# Shaping a minibinder against HypD

Our target was HypD, a bacterial protein that helps hydrogenases mature. The site was a largely helical surface, where a hydrophobic patch lay among charged side chains and beside an arginine-bearing loop.

The target sequence was: MRELRDKKVIKSLLTEIEKKTQALSSPARIMEVCGTHTMTVHRFGLKNMLAKAAVEMISGPGCPVCITPNEIHEAAIELVTKKNNLILTTFGDMTRVPTQKGSLQTVVPAAGSLIKIVYSPEESLEMARSNPEKSVVFFGVGFETTIPAIAFTVKKAFEEGLANFAILSAFWLIPPPLKAIADSKEVAIDGLLYPGHVSAIIGEKPFQFIPKEYGIPGAIAGFEPGDILLGILSILEQIKEGKAAVSNEYARVVRPSGNPKALAIMSEMLETKNSFWRGLGPIPRSGLKLKKKYSSFDAEVKFNLKIKEGSGDLPGCKCGEVLRGIVSPPECPLFAEKCNPGFPYGPCMVSFEGACFVYYKYSRN

We started from this 78-residue minibinder: MKKKFKSKEDAYDALFEFLNKGEPKDEKSQDEFVEEFKKYFKNPVQLFIAYLYMSIKLEDPKKSEVVDKIFDKLFEKF

Here is the predicted structure of the unmutated complex.
């Protein structure tokens, strides 16, 4: 871990990267899928160092808050502003996402209703136990790293017979949007850096279709600077050898088949659904919803919510193009002018993992 | 390894120490650890979150398999 931040090790790895790219006719374009990788790339100045070594890093759609359409946030707003005696719980960055109906941070709840920031789904379950006269709805957003704990919480609510607990879920699967990006060919991608902690849950196998069907090399990488550089080296070696594979460069954490208990709870509680991704549009089987057995805990079913498809973006917001990797945040006319962390136009400037926030904080100068 | 934990944080530290000393192979020591560890987790959701956390924090696939087995025993007690 410490050696993965060592400046001498980092410089040595960058030298090896430069040697491998010298044989290329143009810079290697590598997409980091995860917002945490984007954060590391920018925080440690790797983006510029890699550009000098003929590697262009492209930010992908790996921020779950960012890819969640405004229409789902507006459904949460309507719940808490129109239903009496309702506690809406969610993670903190969700409350700041701006929509045409405002944000959870700025709206006035209905009589007896409130909005509560929580740090785990267990806190929401405890609120339901402690407030039997109120409805408790957890607005849960996440990828495969976050989903298992939420699913397990619903299972325990079901076993307890808790009638006043529900979730409004925005559950997103990482592999399907990578297929959509590869199919579109809108962005030239020579390699993929796969998310380390998503891979800790789902393993290597769900990504195998990418090298097999698209010939795109890739690596599962950890989140230290050295991890990222080792992942990039693996991708470049695959390019040199004319190979494409899913290389596990995070084997100290990622088991090939993933986490058995996390996968089991997701399989027990959830089924796939077609979902609309901000910036990517509709993607088949790219989300998860509660199975019919558990539908009394699904806020969309329980409250008969009508959530329209569409991103619902505020005018001028380029979040969708940023999420596809076709616009960098500085190319957006709003960036660092009207749109900033104090006055965000979209979730990519709200979430600490959002590309717009990361560029603003670490790379705008 | 502590016989009596003072907090959840102490229980996590004790699990790290237990796994790092190679005790994953001793079923009797695993059972004794399980009985002490469970005292700090009052509900199964807290336990499951702890499981997910440990599965990432250990950074050792062999110890992850032992964590799976230890948490199987812990879930049986709830």
């Amino acid at each position: 871990m410490r050696e993965l931040r060592d400046k001498k090790v980092i410089k040595s790895l960058l030298t090896e990267i430069e040697k491998k790219t010298q044989a290329l006719s143009s810079p290697a374009r590598i997409m980091e899928v995860c917002g945490t990788h984007t954060m590391t790339v920018h925080r440690f100045g790797l983006k510029n160092m890699l550009a000098k070594a003929a590697v262009e890093m492209i930010s992908g759609p790996g921020c779950p808050v960012c890819i969640t359409p405004n229409e789902i946030h507006e459904a949460a707003i309507e719940l808490v502003t129109k239903k009496n005696n309702l506690i809406l719980t969610t993670f903190g960055d969700m409350t700041r996402v701006p929509t045409q109906k405002g944000s959870l941070q700025t709206v006035v709840p209905a009589a007896g209703s409130l909005i509560k920031i929580v740090y785990s789904p267990e806190e929401s379950l405890e609120m339901a136990r402690s407030n039997p006269e109120k409805s408790v709805v957890f607005f849960g957003v996440g990828f495969e790293t976050t989903i298992p704990a939420i699913a397990f919480t619903v299972k325990k609510a079901f076993e307890e017979g808790l009638a006043n607990f529900a979730i409004l879920s925005a559950f997103w699967l990482i592999p399907p949007p990578l297929k959509a990006i590869a199919d579109s060919k809108e962005v030239a991608i020579d390699g993929l850096l796969y998310p380390g902690h998503v891979s800790a849950i789902i393993g290597e196998k769900p990504f195998q279709f990418i090298p097999k069907e698209y010939g795109i090399p890739g690596a599962i990488a950890g989140f230290e600077p050295g991890d990222i550089l080792l992942g990039i080296l693996s991708i470049l070696e695959q390019i040199k050898e004319g190979k494409a594979a899913v290389s596990n460069e995070y084997a100290r954490v990622v088991r090939p088949s993933g986490n058995p208990k996390a996968l089991a709870i997701m399989s027990e509680m959830l089924e796939t659904k077609n979902s609309f991704w901000r910036g990517l549009g509709p993607i088949p089987r790219s989300g998860l919803k509660l199975k019919k057995k558990y539908s009394s805990f699904d806020a969309e079913v329980k409250f008969n919510l009508k959530i329209k498809e569409g991103s619902g973006d505020l005018p001028g917001c380029k979040c969708g193009e940023v999420l596809r990797g076709i616009v960098s945040p500085p190319e957006c006319p709003l960036f660092a002018e009207k749109c900033n962390p104090g006055f965000p136009y979209g979730p990519c400037m709200v979430s600490f993992e959002g590309a717009c926030f990361v560029y603003y904080k670490y790379s705008r100068n | 390894m502590k016989k009596k934990f003072k907090s959840k944080e102490d229980a996590y530290d004790a699990l790290f120490e237990f796994l790092n000393k190679g005790e994953p192979k001793d079923e009797k020591s695993q059972d004794e650890f399980v009985e002490e560890f469970k005292k700090y987790f009052k509900n199964p959701v807290q336990l499951f979150i702890a499981y997910l956390y440990m599965s990432i924090k250990l950074e050792d696939p062999k110890k992850s398999e032992v964590v799976d087995k230890i948490f199987d025993k812990l879930f049986e007690k709830f």

Every structure and outcome here came from computation, and none was measured.

At the start, the binder's third helix lay across target Pro148, Ala149 and Phe152. The binder loop that followed met target Arg252, and the fourth helix formed salt bridges with target Arg255 and Lys261.

## Along the binder's fourth helix

We began with p.Phe71Tyr, and the modelled interface improved. Phe71, on the binder's fourth helix, had only grazed target Lys261, whereas tyrosine rested against it. A ring with a hydroxyl may have suited a lysine, with its greasy stem and charged tip. Nearby contacts shifted too: binder Ile49, Pro61 and Asp68 picked up target Ala149, Arg255 and Pro260, respectively, while binder Phe48 and Asp72 let go of Lys261. This mutant became the best design so far.

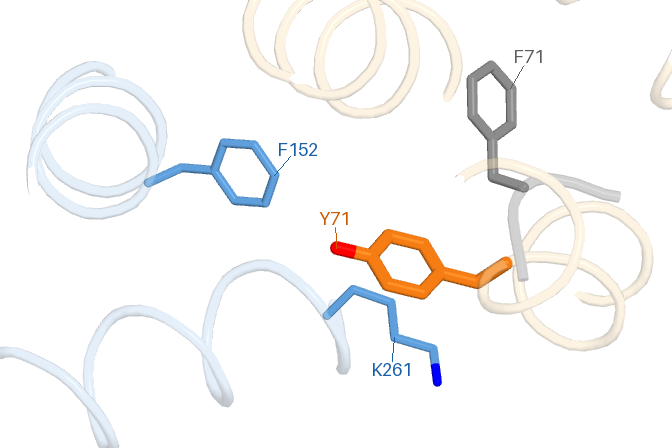
The p.Phe71Tyr mutation is shown beside target Phe152 and Lys261, with the old side chain gray, the new one orange and target residues blue. These views use one predicted model apiece and draw its polar contacts as dashes; a bond that most other predictions lack is treated as absent in the text.

With p.Pro61Glu, at the start of the same helix, predicted affinity was lower. Proline had nestled against target Arg252 and Arg255, but glutamate only skimmed Ala251 and Arg252. You might have expected an acid to pair with those arginines, yet it formed no salt bridge. The compact, rigid ring apparently mattered more than charge, and proline stayed.

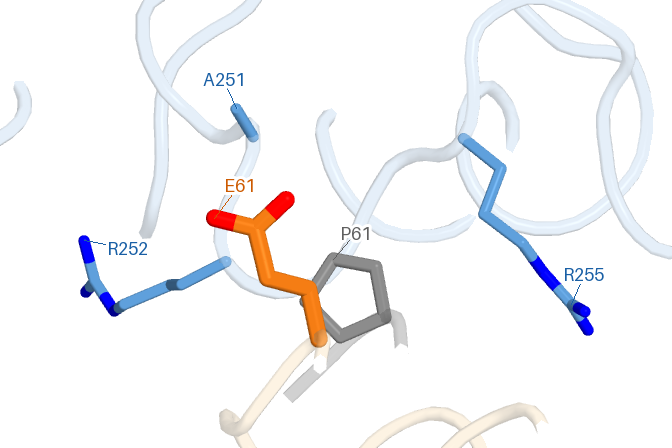
Here p.Pro61Glu appears with target Ala251, Arg252 and Arg255.

## The third helix and its neighbours

The mutation p.Ile56His was predicted to be damaging. Isoleucine, near the end of the binder's third helix, had lain against target His197 and Val253. Histidine exchanged both for Ala200, and binder Ile49 lost target Ala149. A flat, polar ring probably filled this space less well than a branched hydrocarbon, and it was not kept.

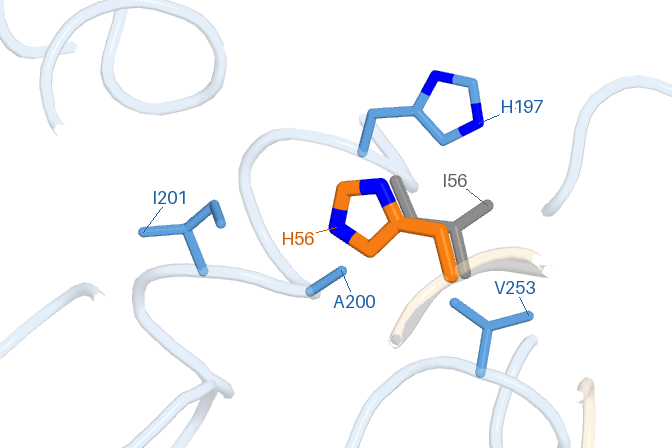
Target His197, Ala200, Ile201 and Val253 are drawn around p.Ile56His.

Next came p.Val45Ile, which was predicted to be tolerated, with essentially no change. At the other end of that helix, both side chains touched target Glu122, Phe152, Thr153 and Lys156. The extra carbon found no new partner, and the best design so far retained valine.

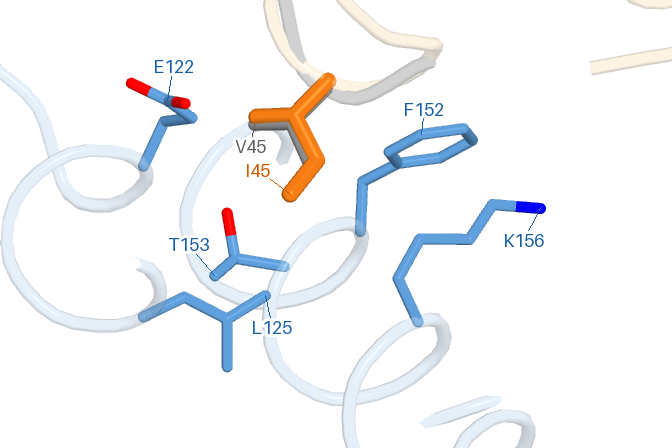
The p.Val45Ile mutation is seen with target Glu122, Leu125, Phe152, Thr153 and Lys156.

In the double mutant p.Ser55Ile/p.Pro61Glu, the modelled interface deteriorated sharply. Binder Ser55, in the third helix, had hydrogen-bonded to target Asn259, which isoleucine could only lean against. Glu61 again gave up proline's close fit with the target arginines. Since the glutamate alone had cost less, the isoleucine probably added to the damage. Neither was carried forward.

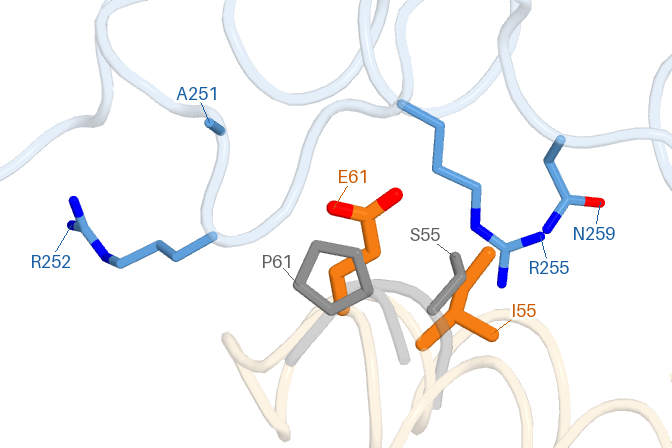
Both mutations of p.Ser55Ile/p.Pro61Glu appear with target Ala251, Arg252, Arg255 and Asn259.

For p.Phe48Tyr, predicted affinity was lower than for the best design so far. Binder Phe48 sat in the hydrophobic patch, against target Pro148, Ala149, Phe152 and Ile265. Tyrosine held the first three but lost Ile265. The same hydroxyl that had helped beside a lysine was presumably unwelcome among nonpolar neighbours, and phenylalanine remained.

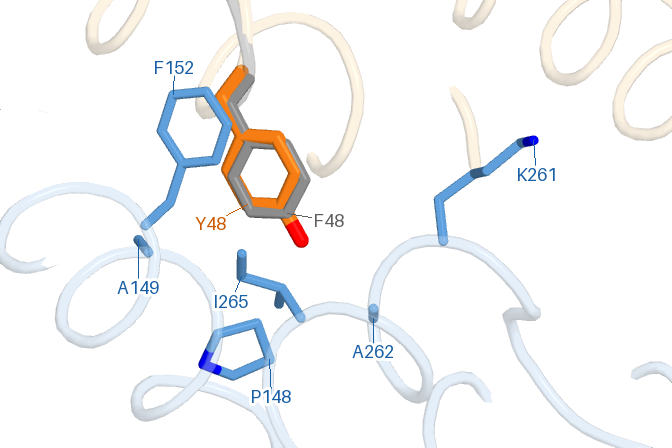
This view shows p.Phe48Tyr among target Pro148, Ala149, Phe152, Lys261, Ala262 and Ile265.

## The binder's loop and flanking helices

The pair p.Ser55Ile/p.Asp60Asn was predicted to be severely damaging and was discarded. Beforehand, binder Ser55 had hydrogen-bonded to target Asn259, and Asp60, in the binder loop, had shared a backbone-to-backbone hydrogen bond with target Arg252. The mutant could not be placed reliably on the target, so there were no new contacts to read, and the blame could not be divided.

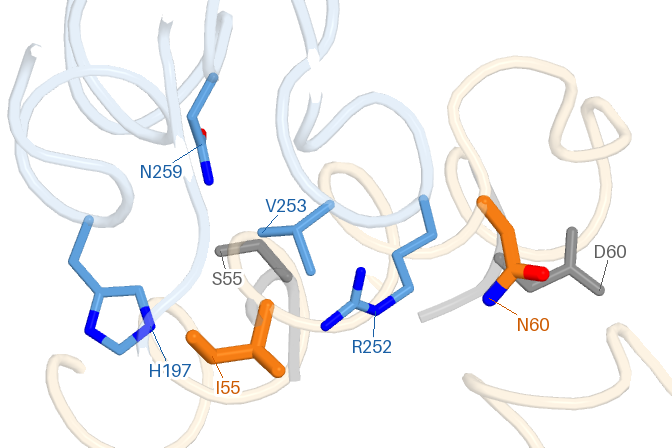
The p.Ser55Ile/p.Asp60Asn mutant is laid onto the earlier design's pose, near target His197, Arg252, Val253 and Asn259.

With p.Val45Ile/p.Ser55Ile, predicted affinity was far lower. Binder position 45 kept its partners, while Ile55 lost the hydrogen bond and merely brushed target Val253, Arg255 and Asn259. Binder Pro61 also slipped off target Arg255. Because p.Val45Ile had been neutral alone, this pointed to Ile55, perhaps too bulky to let the helix settle beside the target loop. The pair was dropped.

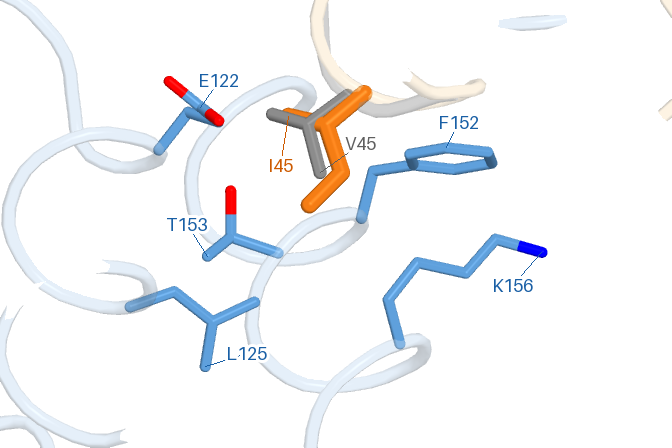
Of this pair, p.Val45Ile is shown, with target Glu122, Leu125, Phe152, Thr153 and Lys156.

The single mutation p.Asp60Lys made the modelled interface deteriorate badly. Aspartate's bond to target Arg252 had run through the backbone, so its side chain might have looked free to change. Yet with lysine no trustworthy binding arrangement emerged. Repulsion from the target's arginines was a plausible cause, though it would not explain the earlier pair containing neutral asparagine. Aspartate may also have helped shape the binder loop, and it stayed.

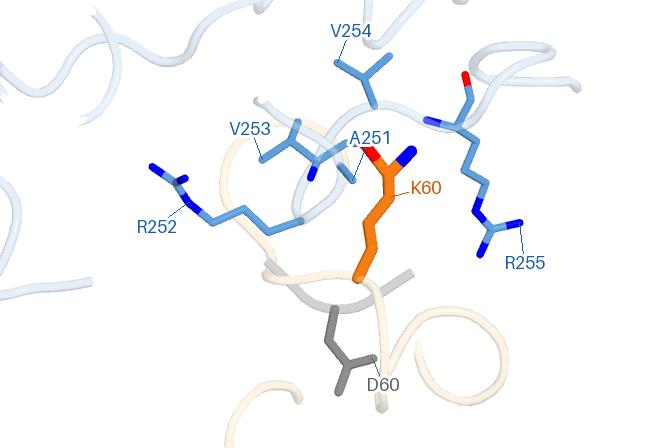
The p.Asp60Lys mutation is drawn beside the target stretch from Ala251 to Arg255.

Back on the fourth helix, p.Tyr71Arg gave a much lower predicted affinity. Tyrosine had rested on target Lys261, whereas the arginine mutant had no dependable placement. Replacing an aromatic ring with a positive charge beside a lysine was probably unfavourable, although no contacts could confirm that. We kept tyrosine.

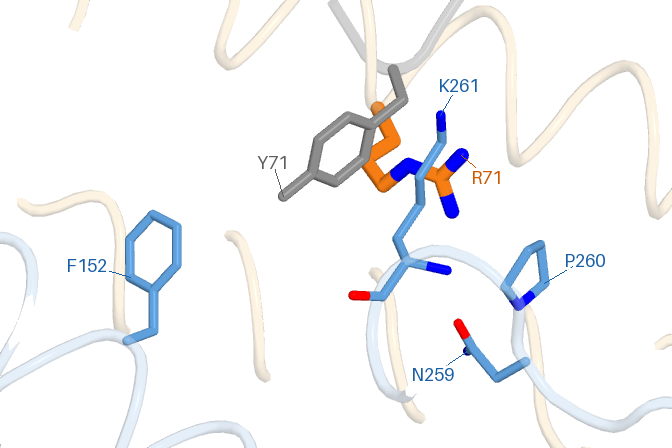
Superimposed on the earlier design's pose, p.Tyr71Arg is shown with target Phe152, Asn259, Pro260 and Lys261.

The pair p.Phe5Met/p.Ser55Gly was predicted to be advantageous and became the best design so far. Position 5, in the binder's first helix, had no lasting target contact before or after. Glycine gave up the hydrogen bond to target Asn259 and only grazed Val253. Target Lys261 regained binder Phe48 and its salt bridge with binder Asp72, while losing Tyr71.

A smaller residue at position 55 may have let the helix seat more comfortably, which would fit the isoleucine results. But methionine could have altered the binder's own packing, and neither mutation was tested alone.

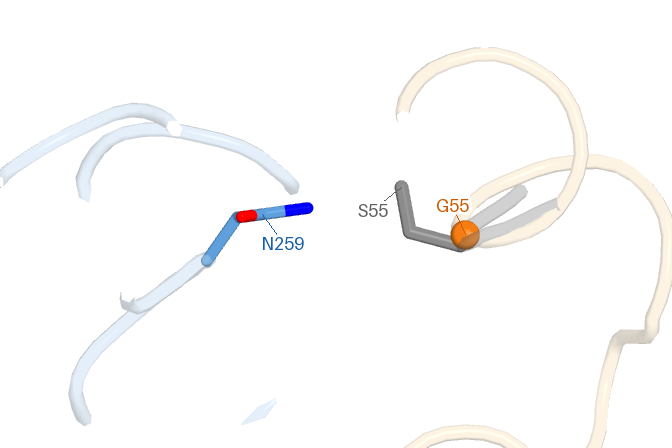
From this pair, p.Ser55Gly is shown with target Asn259.

On that new background, p.Glu59Asp left predicted affinity far lower. Glutamate, in the binder loop, had lain against target Arg252 and Val253 and formed a salt bridge with the arginine. Aspartate, one carbon shorter, preserved both interactions with Arg252 but lost Val253. Reach therefore seemed to matter as well as charge, although that loss only partly explained so large a drop. Glutamate was retained.

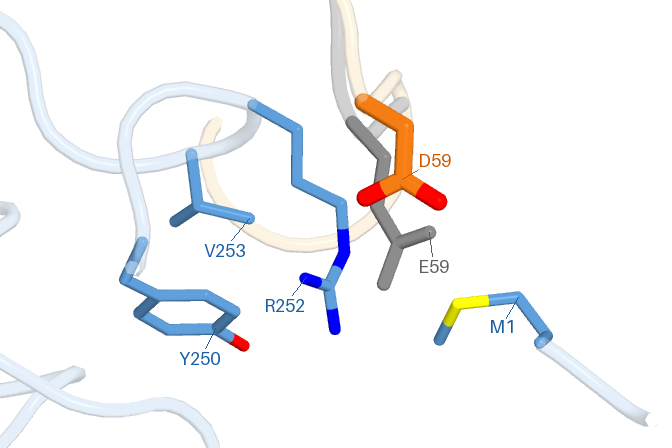
Target Met1, Tyr250, Arg252 and Val253 accompany p.Glu59Asp.

With p.Gln46Leu/p.Ser64Pro, the modelled interface deteriorated greatly. Binder Gln46, in the third helix, had sat against target Glu122, and binder Ser64 had lightly touched target Arg255. The mutant's position on the target was too uncertain to interpret. Leucine removed a polar group beside an acid, and proline may have strained the fourth helix. Either could have been responsible, and neither was kept.

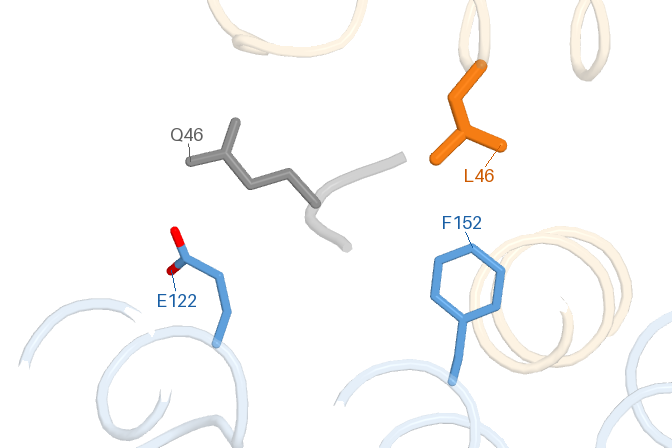
The p.Gln46Leu mutation appears near target Glu122 and Phe152, with the mutant laid onto the earlier design's pose.

## The whole interface

The overall best design carried p.Phe5Met/p.Ser55Gly/p.Phe71Tyr. Its interface was modelled with confidence, and its predicted affinity was far higher than at the start.

Its sequence was: MKKKMKSKEDAYDALFEFLNKGEPKDEKSQDEFVEEFKKYFKNPVQLFIAYLYMGIKLEDPKKSEVVDKIYDKLFEKF

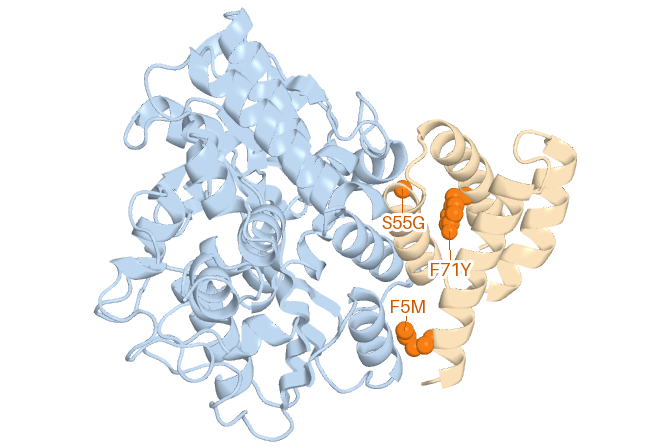
The final complex is shown with the target pale blue, the binder pale orange and the side chains that differ from the start as orange spheres.

So what did HypD want from a binder? The predictions favoured a nonpolar centre, with binder Phe48 and Leu52 on target Pro148 and Ala149, binder Val45 and Phe75 on target Phe152, and binder Ile56 on target His197. Around it, binder Asn43 and Tyr51 hydrogen-bonded to target Glu122 and Asn259, while binder Glu59, Asp68 and Asp72 paired with target Arg252, Arg255 and Lys261, respectively.

In the binder, they also favoured glutamate's full length at 59, aspartate at 60, proline at 61, tyrosine at 71, and glycine at 55 together with methionine at 5. Position 45 accepted valine or isoleucine. They argued against polar rings at 48 and 56, bulk at 55, glutamate at 61, positive charge at 60 or 71, and leucine at 46 combined with proline at 64.